Biochemist: The target is RNA 2',3'-cyclic phosphodiesterase from Alcanivorax.

Target sequence: MRCFIGIPVTDALADQCVTLSHSMGRATPIANLHLTLAFLGEQTQSALSQLHGSLTELAGENPPFQQLLNRCEPFPQEQGPFMALTGAACPALKQLHHDLWLCLQGYGFSPEERPFRPHITLAKPGLTQTPFKAIGDWVLPVNTLVLYRSELGEPFPSYEPLAQFPLLAGD

Starting nanobody sequence: QLQLVESGGGLVQAGGSMRLSCAASGSIRYSYMGWHRQAPGKQRELVAAILDETTAYDDSVKGRFTISRDNTKNTVYLQMNSLKVEDTAVYYCARDLGDGGDFDYWGQGTQVTVSS

All structures and outcomes here come from computed predictions rather than measurements.

Binder F103, in CDR3, has no consistent target contact. What would you anticipate from F103W?

Structural biologist: A predicted improvement, so this variant becomes the reference, the design to beat. W103 finds no lasting partner either. Binder T54 now meets target P81, but the contacts leave the gain largely unexplained.

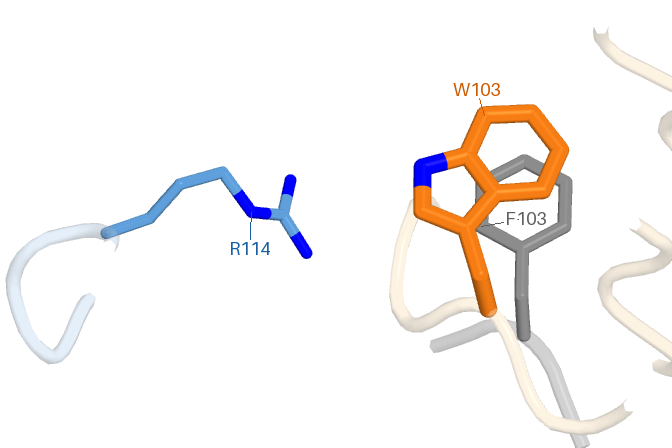
F103W near target R114, with the old side chain gray, the new one orange and the target blue. Here and below, any dashes link polar atoms that lie close in one sampled model; some don't hold up in repeat predictions, and the text doesn't count them.

Biochemist: Binder Y32, in CDR1, rests against target P76, P81 and F82. How would affinity compare with Y32W?

Structural biologist: It is predicted to be lower, and the reference stays. The model cannot place this variant reliably, so crowding by the larger ring is only a guess.

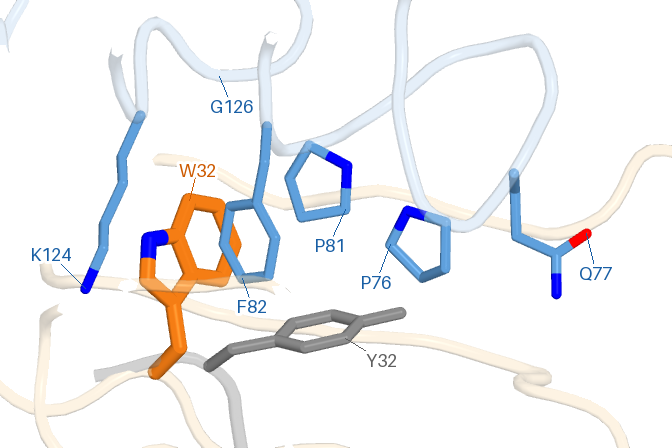
Y32W with target P76, P81, F82 and K124.

Biochemist: In CDR3, binder D99 hydrogen-bonds to target H34, T36 and Y159, and through its backbone to H119 and T121. Is D99Y a gain or a loss?

Structural biologist: A large predicted loss, with no trustworthy binding geometry. A bulky ring probably cannot replace a compact carboxylate among those polar groups.

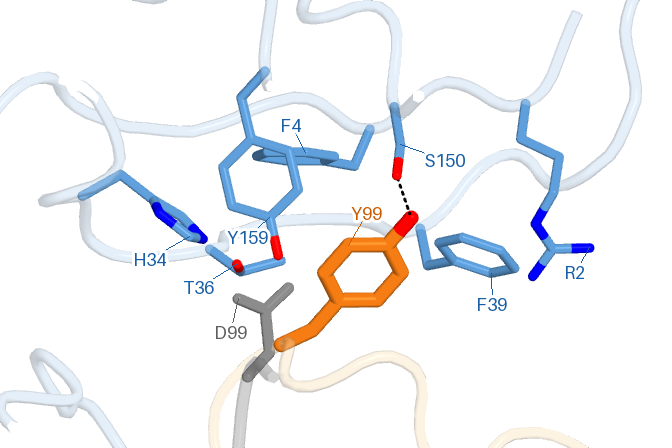
D99Y with target H34, T36 and Y159.

Biochemist: Binder L51, in CDR2, lies against target P81, F82 and P125. Does L51T make the binder less sticky?

Structural biologist: Yes, far less, by prediction. Its placement is uncertain, but short, polar threonine plausibly covers this nonpolar patch poorly.

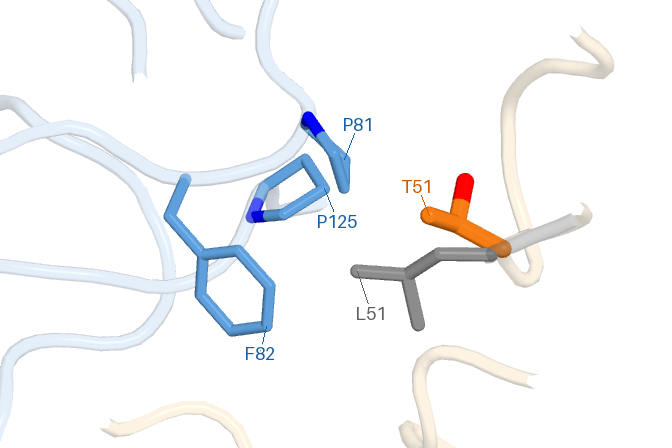
L51T laid onto the earlier design's pose, with target P81, F82 and P125.

Biochemist: Binder A56, also in CDR2, only grazes target Q77. What do you expect from A56Y?

Structural biologist: Better predicted binding, and the substitution joins the reference. Y56 settles against Q77, probably because its ring offers reach and surface that a methyl group lacks.

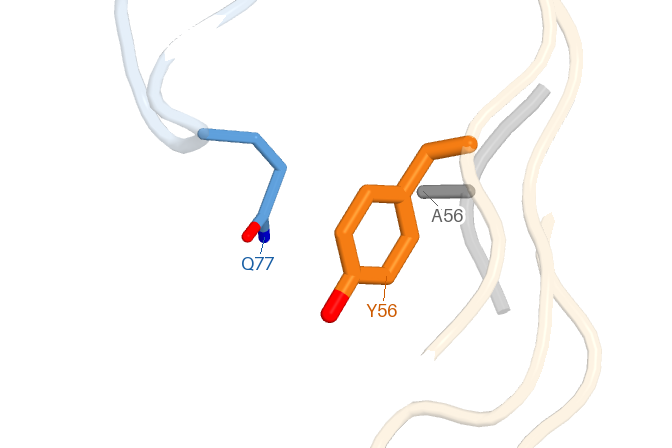
A56Y beside target Q77.

Biochemist: Binder D102, in CDR3, touches target F39. Imagine a version differing only by D102Y. How does it compare?

Structural biologist: Its predicted affinity is much higher, making it the new reference. Y102 contacts target T36, F39 and E112. An aromatic ring likely suits F39, and removing a negative charge near E112 may help. Contacts shift elsewhere too: binder L51 trades target F82 and P125 for K124, and target Y159 hydrogen-bonds to the backbone of binder L97 instead of to D99.

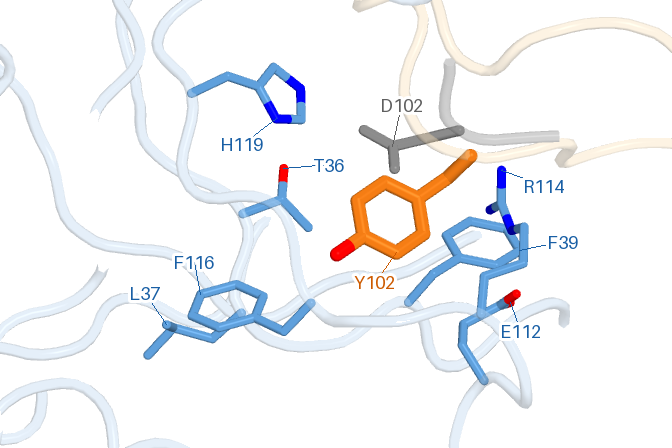
D102Y with target T36, F39, E112 and R114.

Biochemist: Binder D96, in CDR3, leans on target F82. Would D96G help or hurt?

Structural biologist: It hurts badly in the prediction. Glycine keeps no regular contact, binder Y32 loses target P76, and binder L97 loses target F4 and Y159. Those wider losses suggest that D96 helps hold the loop in shape.

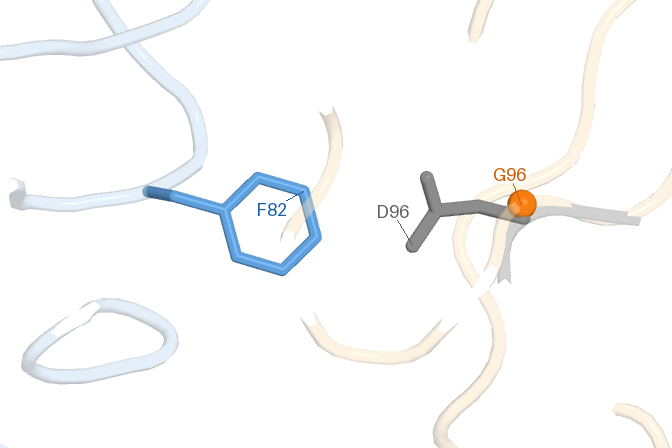
D96G beside target F82.

Biochemist: Binder T55, in CDR2, just brushes target Q79. Does T55R weaken binding?

Structural biologist: No, predicted binding is about equal, and the reference keeps T55. Arginine finds no stable partner, so this position probably contributes little.

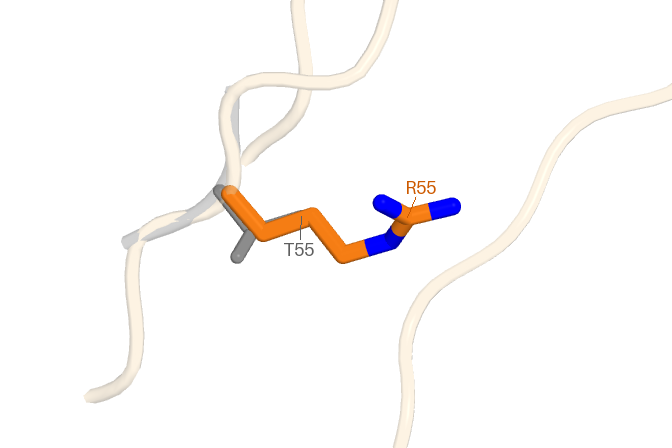
T55R, with no target residue close enough to be drawn.

Biochemist: Binder Y102 sits against target T36, F39 and E112. What would you anticipate from Y102S?

Structural biologist: A predicted decline. Serine retains only F39, although the backbone of binder D99 gains a hydrogen bond to target H119. Serine is uncharged too, so tyrosine's advantage seems to involve the ring's coverage as well as any charge removal.

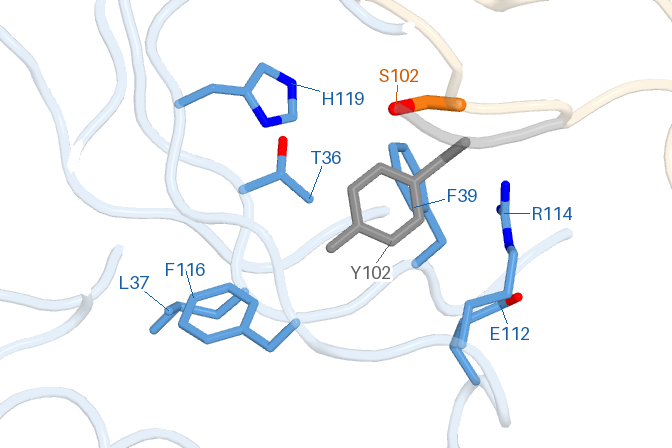
Y102S with target T36, F39 and E112.

Biochemist: Binder G98, in CDR3, lightly touches target F82, T121, P157 and Y159. How would G98W compare with the reference?

Structural biologist: Far lower in predicted affinity. Tryptophan hydrogen-bonds to target T28 and meets K124, F156 and P157, but binder L97 loses target F4, and binder Y102 loses target F39. Making room for it apparently displaces useful neighbors.

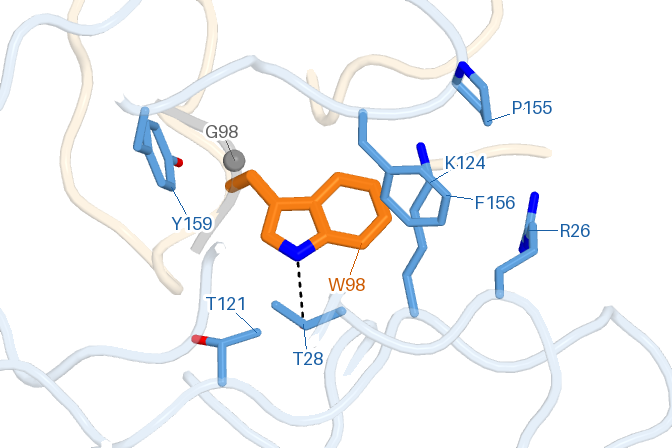
G98W with target T28, T121, K124 and F156.

Biochemist: Binder Y56 rests on target Q77. Is Y56H a gain or a loss?

Structural biologist: Neither, as modelled, so Y56 stays. Histidine keeps the Q77 contact, suggesting that a smaller flat ring can serve.

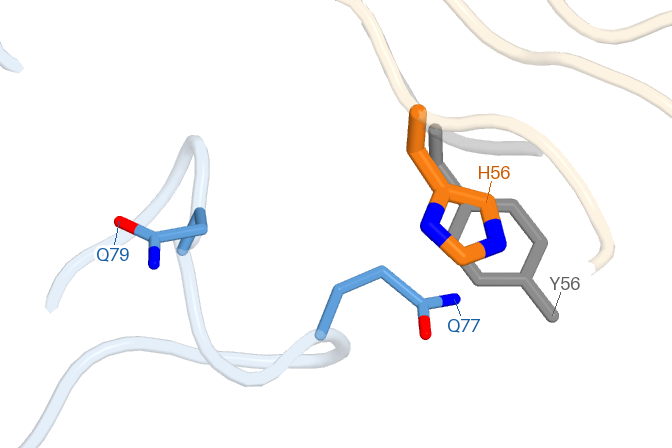
Y56H with target Q77 and Q79.

Biochemist: Binder G100, in CDR3, skims target F75, P76 and F82. Is the G100M variant less sticky?

Structural biologist: Yes, much less in the prediction. Methionine lies against a different patch, target F4, H34 and Y159, with a backbone hydrogen bond to H119. Meanwhile binder L97, D99 and G101 lose hydrogen bonds to target Y159, T36 and R114, respectively. Glycine probably permits a loop shape that methionine disrupts.

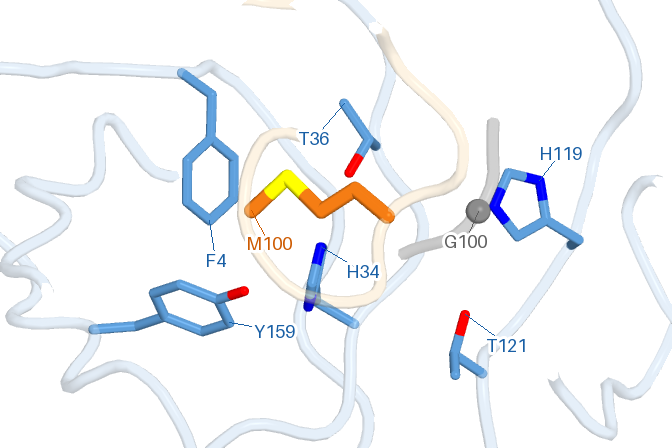
G100M, with the old binder laid onto the new pose, among target F4, H34, H119 and Y159.

Biochemist: What would Y32T do, given that binder Y32 contacts target P76, P81 and F82?

Structural biologist: Predicted binding falls sharply. Threonine only grazes P81 and F82, while binder T54 loses target P81 and binder Y102 loses target E112. It seems too small to fill the ring's space.

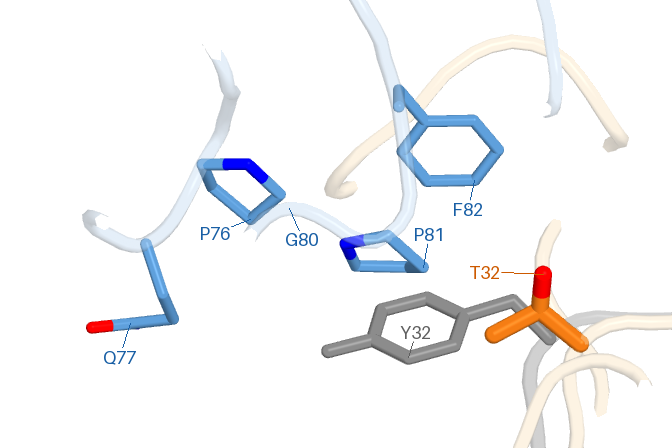
Y32T with target P76, P81 and F82.

Biochemist: And how does Y32L compare, putting leucine where the tyrosine meets those same residues?

Structural biologist: Its computed affinity is far below the reference's. Leucine keeps target P81 and F82 but misses P76. Hydrophobicity alone appears insufficient, perhaps because aromatic faces stack especially well against prolines.

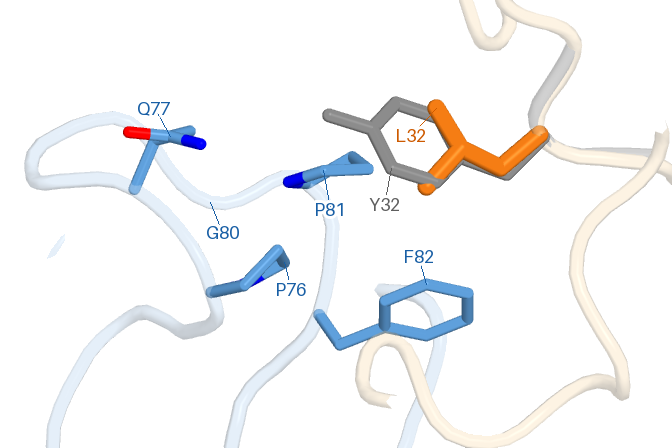
Y32L with target P76, P81 and F82.

Biochemist: Back at binder Y56, against target Q77, would Y56T be a gain or a loss?

Structural biologist: A large predicted loss. Threonine makes only glancing contact with target Q77 and Q79, presumably lacking the broad face of tyrosine or histidine.

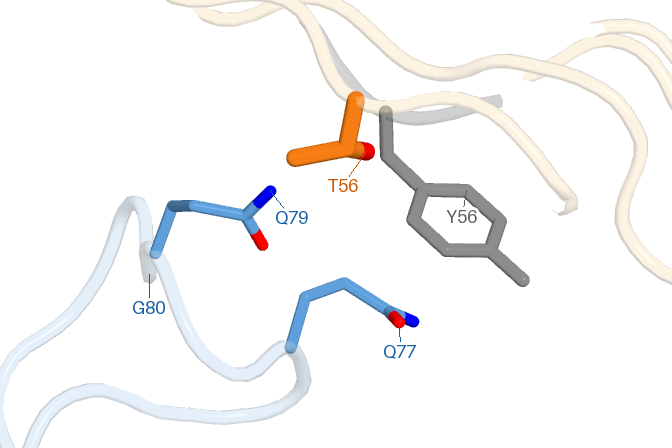
Y56T with target Q77, Q79 and G80.

Biochemist: At that same contact with target Q77, does Y56F loosen the binder's grip?

Structural biologist: No, it is predicted to hold about equally, and the reference is unchanged. Phenylalanine still lies against Q77, so the ring seems to matter and the hydroxyl to be dispensable.

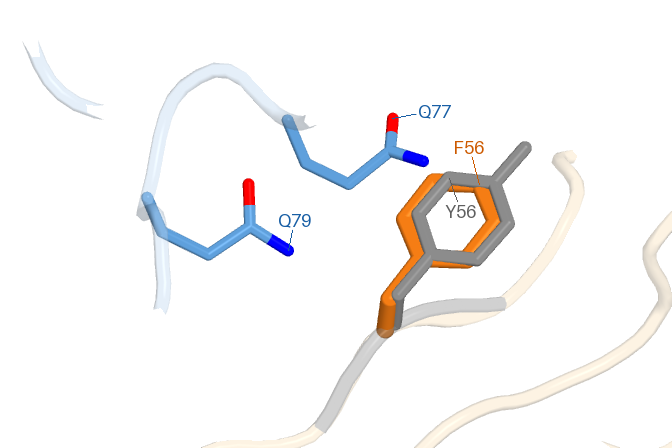
Y56F with target Q77 and Q79.

Biochemist: What do you expect from Y32V, replacing the binder's ring against target P76, P81 and F82?

Structural biologist: A steep predicted decline. Valine touches target F82 and K124 but neither proline, and binder T54 and L97 lose target P81 and F4, respectively. Since tryptophan also falls short, the site seems to need tyrosine's particular size and shape.

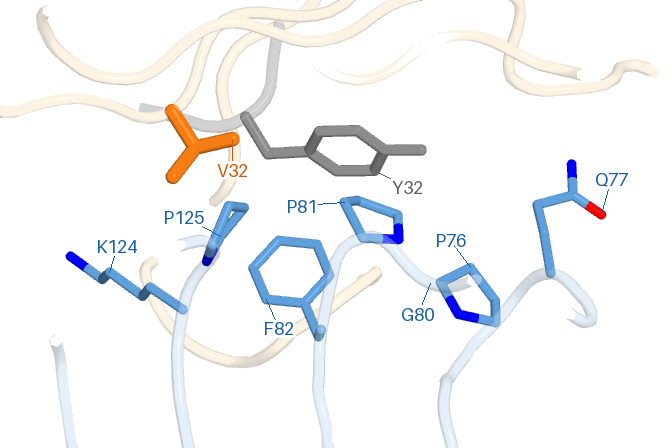
Y32V with target P76, P81, F82 and K124.

Biochemist: Binder L97, in CDR3, nestles against target F4 and F39, and its backbone hydrogen-bonds to Y159. How would L97F compare?

Structural biologist: Predicted affinity is roughly unchanged, so L97 stays. Phenylalanine contacts target F4, F39, S150 and Y159, and binder D104 gains a salt bridge with target R2. Either hydrophobic side chain appears adequate, and the added contacts bring no clear benefit.

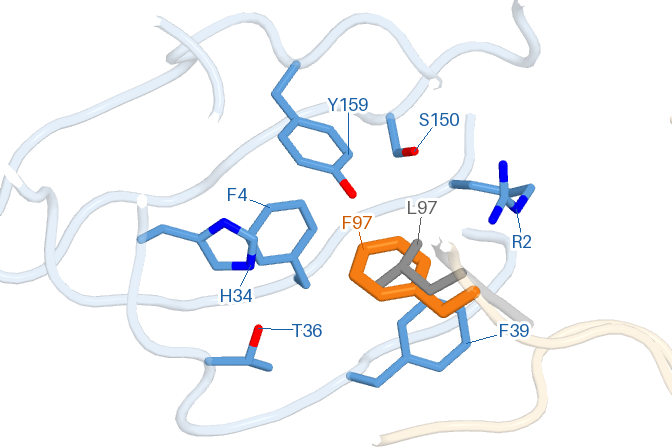
L97F with target F4, F39, S150 and Y159.

Biochemist: Which design comes out best overall?

Structural biologist: The one carrying A56Y+D102Y+F103W. It is predicted to bind far better than the start, with a confidently modelled interface.

Its sequence: QLQLVESGGGLVQAGGSMRLSCAASGSIRYSYMGWHRQAPGKQRELVAAILDETTYYDDSVKGRFTISRDNTKNTVYLQMNSLKVEDTAVYYCARDLGDGGYWDYWGQGTQVTVSS

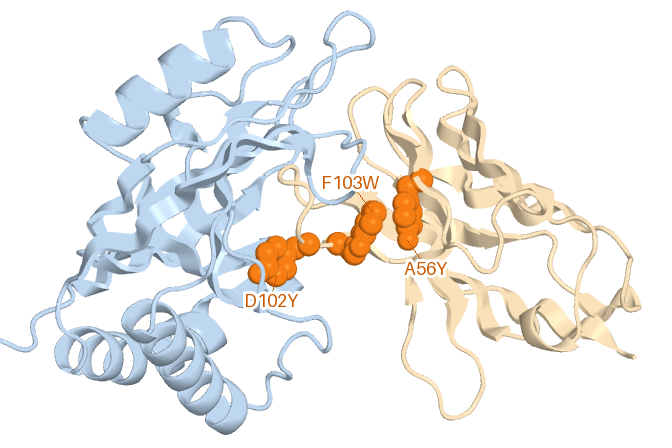
The whole final complex, with the target pale blue, the binder pale orange and the side chains that differ from the start as orange spheres.

Biochemist: So what does this target want from a binder?

Structural biologist: Along the target's stretch from P76 to F82, the predictions favor rings and nonpolar surface: tyrosine at binder position 32, leucine at 51, and tyrosine, phenylalanine or histidine at 56. Binder position 55 accepts arginine without benefit.

In CDR3 they favor leucine or phenylalanine at 97 against target F4 and F39, aspartate at 99 for hydrogen bonds around target T36 and T121, and tyrosine at 102 across target T36, F39 and E112. Tryptophan is preferred over phenylalanine at 103, for unclear reasons.

They also favor keeping binder D96, G98 and G100, which probably shape that loop. The changes to avoid are bulky side chains at binder positions 98 to 100, small ones at 32, 51, 56 and 102, and a larger ring at 32.